Designing a nanobody against Immunity protein 22

The target is Immunity protein 22 from Clostridiaceae: MNTKRIYEFLEKQGLDEIDEIEYKEKIAVFNFVYTFDEAEIEAAKAYANDNYEDKGEDVWYDEYFLPYLVDIAVDNVKDIVEDLAEEFDLNFDFVTYELDRNFFEQCEFVLVVSDKDVQFDIDKVLDDLEL

The starting nanobody, numbered sequentially along its chain, is: EVQLVESGGGLVQTGDSLRLSCAASGSPNALRRAAWFRQAPGKQRELVARVTGLGKTYYADFAKVRFTISRDTAKQTVYLQMSSLRPEDTAVYYCAVEGIYGTYWGQGTQVTVSS

Backbone model:
């Protein structure tokens, strides 16, 4: 597994603040953010406005706005990582941190990849690294 | 298991500065997503500041000018430097580590700002 080439692939796809976290020889861990553009933010606002039925600010954020943004980020990162895994012949799994109404411009991810013949449990990796 | 111990709280006067410290046990990675929260009497706990793995910082509006979060990885410590303190800043201040599965909290340190 060539972690430098994996890093460069992720960077080329527009993911930001990419950091490799040391773990094990055949299992690599990456921390990065997906940064929303203005159109994505405006779409999430429009979605929340159309659906929250005037049920208050907490419903607007927690049930509509933030989940919409998280879905965008997860869908886009999944597409990128599936392409990565196919190109480099890897197993992968990833998770996201909770998105906050006060700091929603970026969604933060942890990606775990391994050589195809190596299995891992992302929950164990996260626990071992205290992420 | 991450354990967090805050220190540096106390009674100060309006306009004073105060530095809170939070010592963390465990892996150096434990502090990648660290934060300070505060809770005034009768209010909900609110975010003050957050620092990410690459050192990017985020602040609540009330803290943006007057408070600074920082991290010393070698000491496994997160700091909150507070300046120009006001009576409204009176609260219990909590250190937190925001993991994937949930937040680990310190016990809190009382900050009281007298006029």
């Amino acid at each position: 597994m060539n972690t430098k080439r994996i890093y460069e692939f992720l960077e080329k796809q527009g993911l930001d603040e990419i950091d490799e976290i040391e773990y094990k020889e055949k299992i690599a861990v990456f921390n990065f953010v997906y940064t929303f553009d203005e159109a994505e933010i405006e779409a999430a606002k429009a979605y929340a406005n159309d659906n929250y039925e005037d049920k208050g600010e907490d419903v607007w954020y927690d049930e509509y706005f933030l989940p919409y943004l998280v879905d965008i980020a997860v869908d886009n990162v999944k597409d990128i990582v599936e392409d990565l895994a196919e190109e480099f012949d890897l197993n992968f799994d990833f998770v996201t941190y909770e998105l906050d109404r006060n700091f929603f411009e970026q969604c933060e991810f942890v990606l775990v990849v391994s050589d195809k013949d190596v299995q891992f449990d992302i929950d164990k990796v996260l626990d071992d690294l205290e992420l | 298991e991450v354990q967090l111990v805050e220190s540096g709280g106390g009674l100060v006067q309006t306009g004073d500065s105060l530095r809170l410290s939070c010592a963390a046990s465990g892996s150096p990675n434990a502090l990648r997503r660290a934060a300070w929260f505060r809770q005034a009497p009768g209010k909900q706990r609110e975010l003050v500041a957050r620092v990410t793995g690459l050192g990017k910082t985020y602040y609540a509006d009330f803290a943006k000018v007057r408070f600074t979060i920082s991290r010393d990885t070698a000491k496994q410590t997160v700091y909150l430097q507070m300046s120009s303190l006001r009576p409204e800043d009176t609260a219990v201040y909590y250190c937190a580590v925001e993991g994937i599965y949930g937040t680990y909290w310190g016990q809190g340190t009382q900050v009281t700002v007298s006029s």

All structures and binding effects described here come from computation, and none has been measured.

What does R32->L do in the binder's CDR1? It is predicted to diminish binding sharply. R32 forms a salt bridge with the target's D19, hydrogen bonds to its N31 and rests against its I21. The variant cannot be placed reliably on the target, but leucine can make neither polar bond, which probably explains the loss. R32 stays.

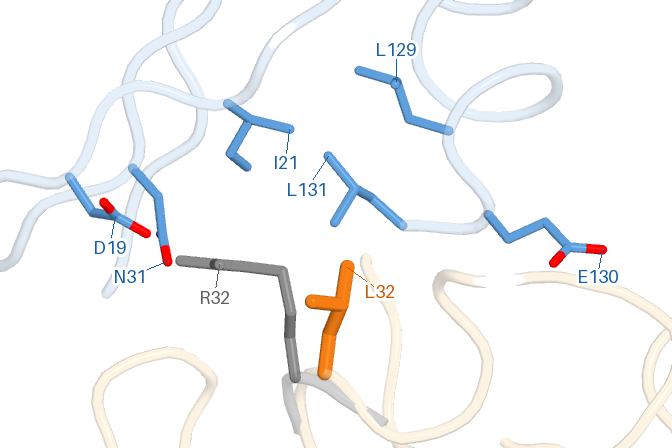
R32->L is overlaid on the earlier pose, with the old side chain gray, the new one orange and target residues, including D19, I21 and N31, blue. Only one of the repeated predictions is pictured each time, with dashes for its possible hydrogen bonds; the text counts only contacts that most of the models share.

What if the binder takes S27->T and Y58->K together? The result is expected to be a much weaker binder. S27 contacts target E130, while Y58 lies against target F103 and hydrogen bonds to target Q106. With no dependable model of the new complex, neither mutation can be singled out, and the starting sequence remains the working design.

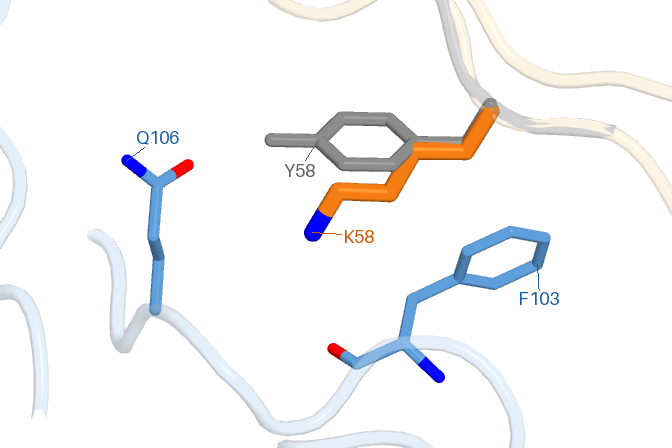
Y58->K is overlaid on the earlier pose beside target F103 and Q106.

How do R50->G and K56->S in CDR2 fare? Together they are predicted to boost binding. R50 gives up a salt bridge to target D100, and K56 gives up one to target E17 along with a hydrogen bond to target Q106. The new S56 meets target F103. Among other shifts, binder S27 gains a hydrogen bond to target E130 and binder N29 reaches target L131. Smaller side chains may let the nanobody settle differently, though the contacts do not fully explain the gain. Both mutations enter the working design.

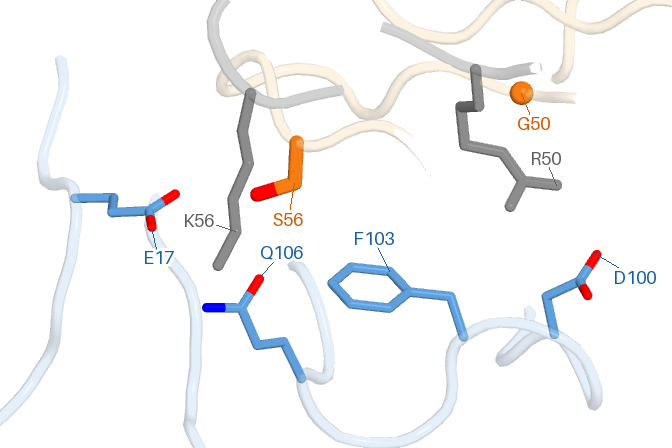
R50->G and K56->S are shown with target E17, D100, F103 and Q106.

What follows from G99->K in CDR3? This step is predicted to stabilize the complex. Glycine only grazes the target's Y97 and L131, whereas lysine lies along its E130 and L131 and forms a salt bridge with E130. A long side chain with a positive tip seems well suited to this acidic end of the target. K99 is carried forward.

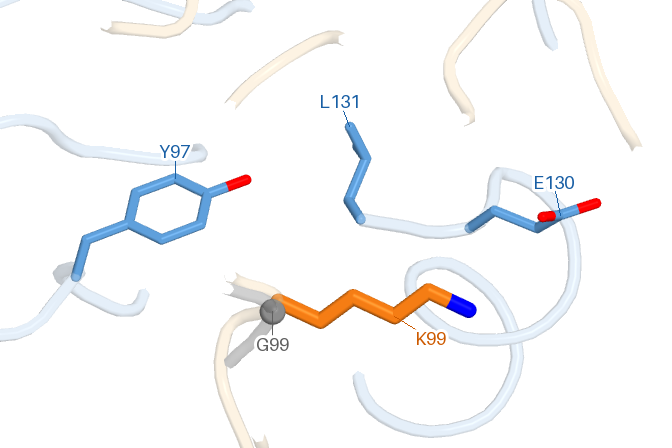
G99->K is shown with target Y97, E130 and L131.

Does I100->L, next along the same loop, make a difference? It is expected to hurt binding. Leucine keeps the contacts with target V95, Y97 and L126 and the backbone hydrogen bond with target L131, but loses touch with target T96. Binder S27 also loses its backbone hydrogen bond to target E130. Since both side chains are hydrophobic and equal in size, the position of the branch probably matters. I100 stays.

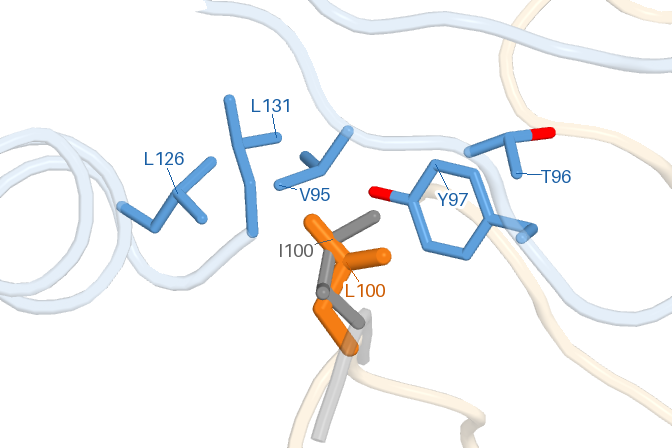
I100->L is shown among target V95, T96, Y97, L126 and L131.

What about G26->P, S27->N and I100->Y in one step? This combination is predicted to diminish binding. P26 makes no lasting contact, and N27 still hydrogen bonds to target E130. Y100 loses the target's T96 and Y97, and binder Y101 slips off target L126. The ring may fit this patch poorly, but the CDR1 mutations could share the blame. None is kept.

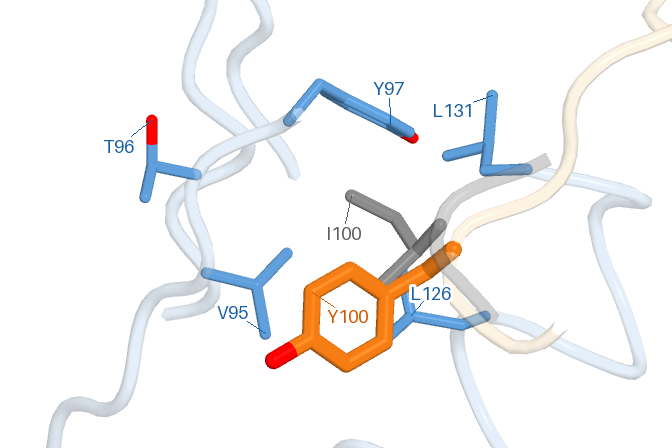
I100->Y is shown among target V95, T96, Y97, L126 and L131.

How does the binder respond to S27->L with Y101->R? The pair is predicted to destabilize the complex. L27 still touches target E130, but the hydrogen bonds are gone. R101 makes a salt bridge with target D123, replacing tyrosine's hydrogen bond there and its packing against target D123 and L126. The new charge pair apparently cannot repay the combined losses, so the working design is unchanged.

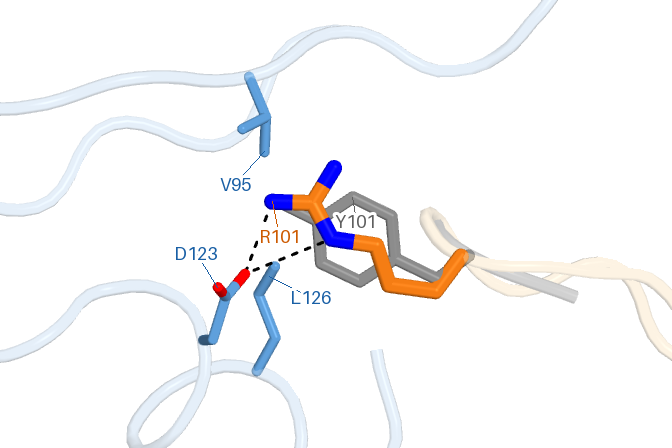
Y101->R is shown with target V95, D123 and L126.

What happens when CDR2 receives G50->R, G55->D and Y58->E? The variant is expected to be a stronger binder. Restoring R50 restores the salt bridge with target D100. E58 rests against target F103 as tyrosine did, and D55 finds no consistent partner. Nearby, the binder's L47 and L54 regain target F103 and D19 respectively, and its S56 hydrogen bonds to target E17. The salt bridge plausibly contributes, but this step does not isolate it. All three mutations join the working design.

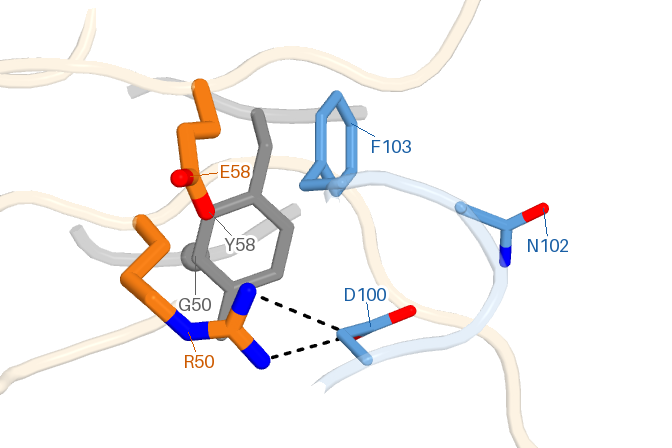
G50->R and Y58->E are shown with target D100, N102 and F103.

What is the effect of E98->S in the binder's CDR3? It is predicted to destabilize the complex severely. Glutamate only brushes target Y97, and serine only brushes target Y97 and L131, so the contacts do not explain the result. The glutamate may support the binder's own loop structure, and it is retained.

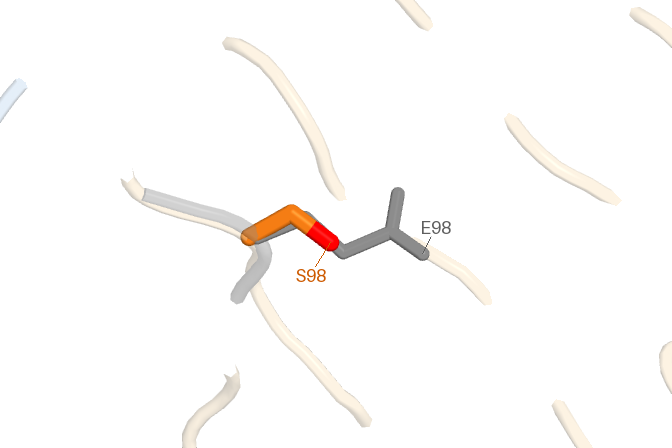
The binder's E98->S is shown with no target residue near enough to draw.

And Y59->S in CDR2? Predicted binding is essentially unchanged. Either side chain merely skims target F103, so removing the ring appears to cost little at the interface. The working design keeps Y59.

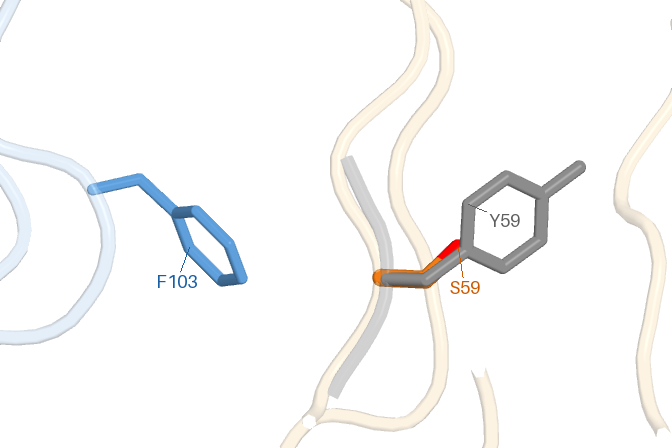
Y59->S is shown beside target F103.

Where do L54->G, E58->Y and K99->G leave the binder? They are expected to hurt binding badly. G54 loses leucine's close fit against target E17 and D19, and G99 loses lysine's packing and its salt bridge with target E130. Y58 recovers a hydrogen bond to target Q106. The earlier gain from K99 alone suggests that its removal accounts for part of the drop. All three are discarded.

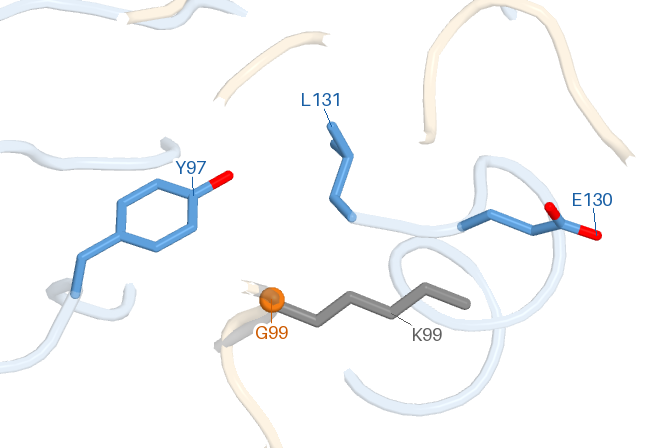
K99->G is shown with target Y97, E130 and L131.

What comes of S56->D in CDR2? It is expected neither to help nor to hurt appreciably. Serine's hydrogen bond to target E17 gives way to a negative charge near that same glutamate. Repulsion might be anticipated, and the contacts do not show why it is tolerated. S56 stays.

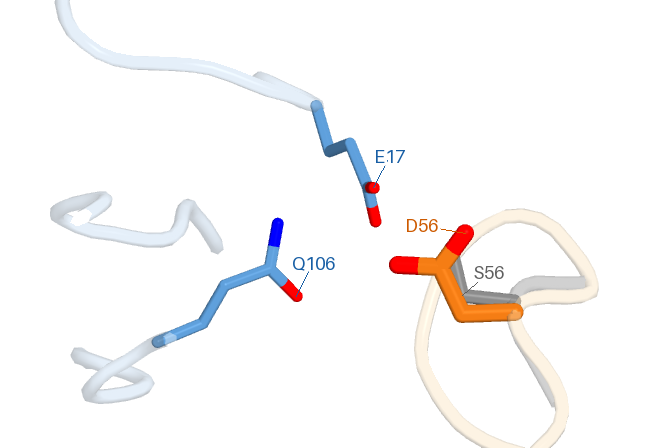
S56->D is shown with target E17 and Q106.

Do A30->V and L54->I in the binder shift the balance? The complex is predicted to be about as stable as before. V30 makes fuller contact with target E130, but binder K99 loses its salt bridge to that residue. I54 keeps target D19 while losing target E17. Gains and losses may cancel, and neither mutation is adopted.

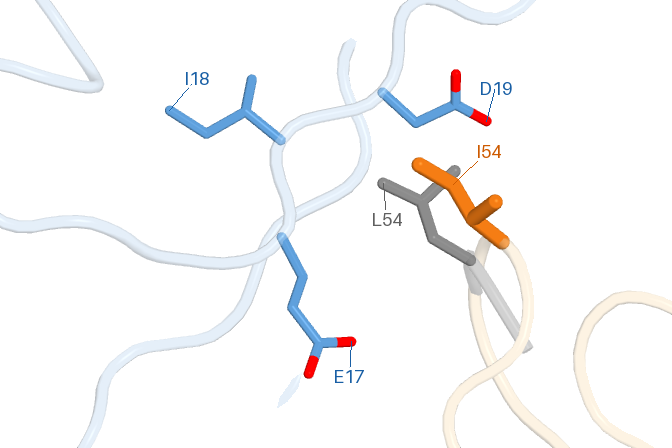
L54->I is shown with target E17, I18 and D19.

How does Y59->L compare with the working design? It is expected to bind about equally well. Leucine, like tyrosine and serine, has only glancing contact with target F103, suggesting that this position contributes little. Y59 again remains.

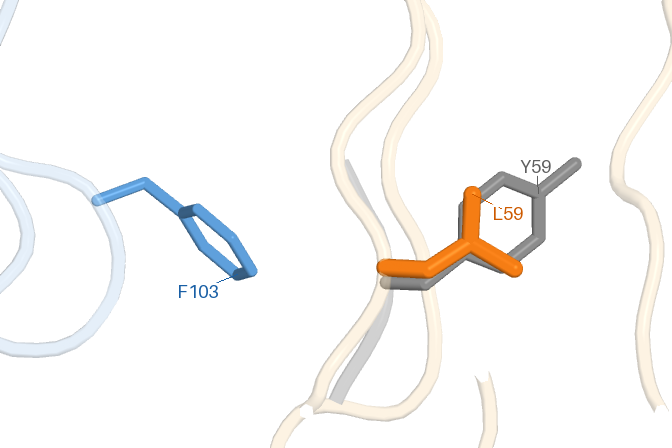
Y59->L is shown beside target F103.

What does R33->H do in CDR1? It is predicted to diminish binding greatly. Histidine still lies against target Y97, but offers target E108 packing and a hydrogen bond in place of a salt bridge. Binder L54 and S56 also lose their contacts with target D19 and E17 respectively. Shorter and mostly uncharged, histidine probably cannot stand in for arginine here, so R33 is kept.

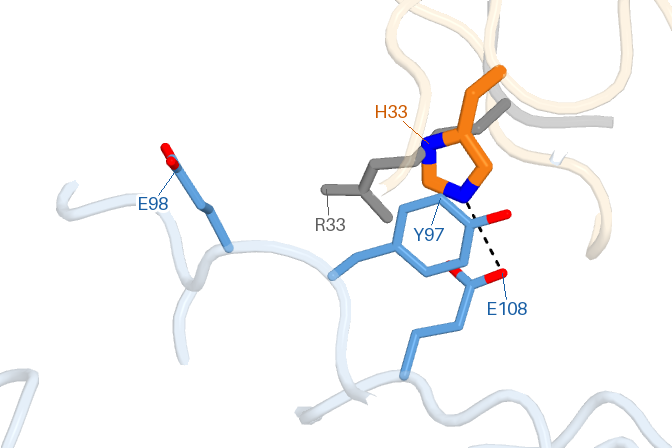
R33->H is shown with the target's Y97, E98 and E108.

What if S56->K returns the binder's original lysine? Little change in binding is predicted. Lysine regains the salt bridge with target E17 and the hydrogen bond to target Q106, yet does no better than serine. The cost of immobilizing and desolvating a long charged side chain may offset those bonds. S56 stays.

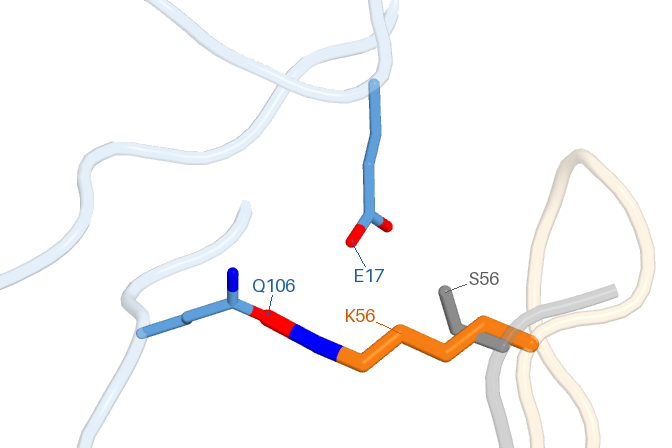
S56->K is shown with target E17 and Q106.

How do K99->I and Y101->R fare together in CDR3? The variant is expected to be a weaker binder. I99 keeps target L131 but loses target E130. R101 trades tyrosine's contacts with target D123 and L126 for a salt bridge with target D127. Either exchange could be responsible, and neither is kept.

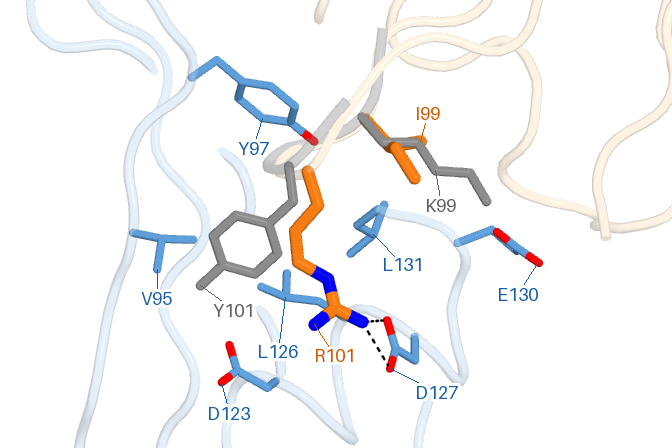
K99->I and Y101->R are shown with target residues including D123, L126, D127, E130 and L131.

The best design overall carries K56->S, G55->D, Y58->E and G99->K, has a confidently modelled interface, and is expected to be a much stronger binder than the start: EVQLVESGGGLVQTGDSLRLSCAASGSPNALRRAAWFRQAPGKQRELVARVTGLDSTEYADFAKVRFTISRDTAKQTVYLQMSSLRPEDTAVYYCAVEKIYGTYWGQGTQVTVSS

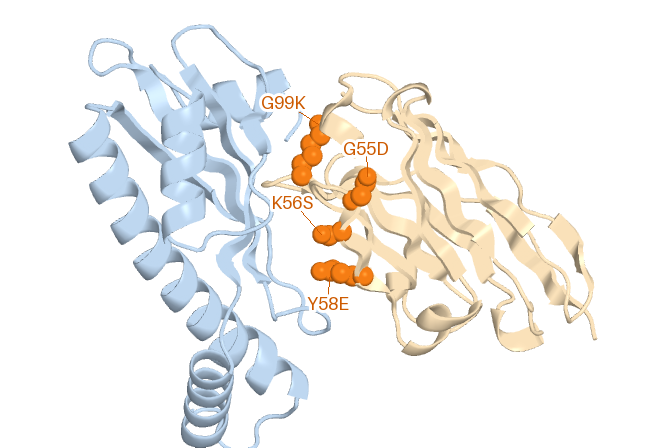
The final complex shows the target in pale blue and the binder in pale orange, with side chains that differ from the start as orange spheres.

The predictions favor a binder that meets this acidic target with long, positive side chains at particular places: R32 for target D19, R33 for target E108 and K99 for target E130. R50 pairs with target D100, though its own contribution is uncertain. They also favor the branched, hydrophobic I100 against target V95, T96, Y97 and L126. Less directly, the combined mutations support an aromatic Y101 by target D123 and L126, a small polar S27 by target E130, and an aliphatic residue at binder position 54 by target D19.

The predictions argue against shortening or neutralizing the binder's R32 and R33, reshaping its I100, or replacing its E98 just because it makes little contact. Binder positions 56 and 59 tolerate the alternatives tried. An added salt bridge does not by itself improve predicted binding, so positive charge is best placed where it preserves the surrounding fit.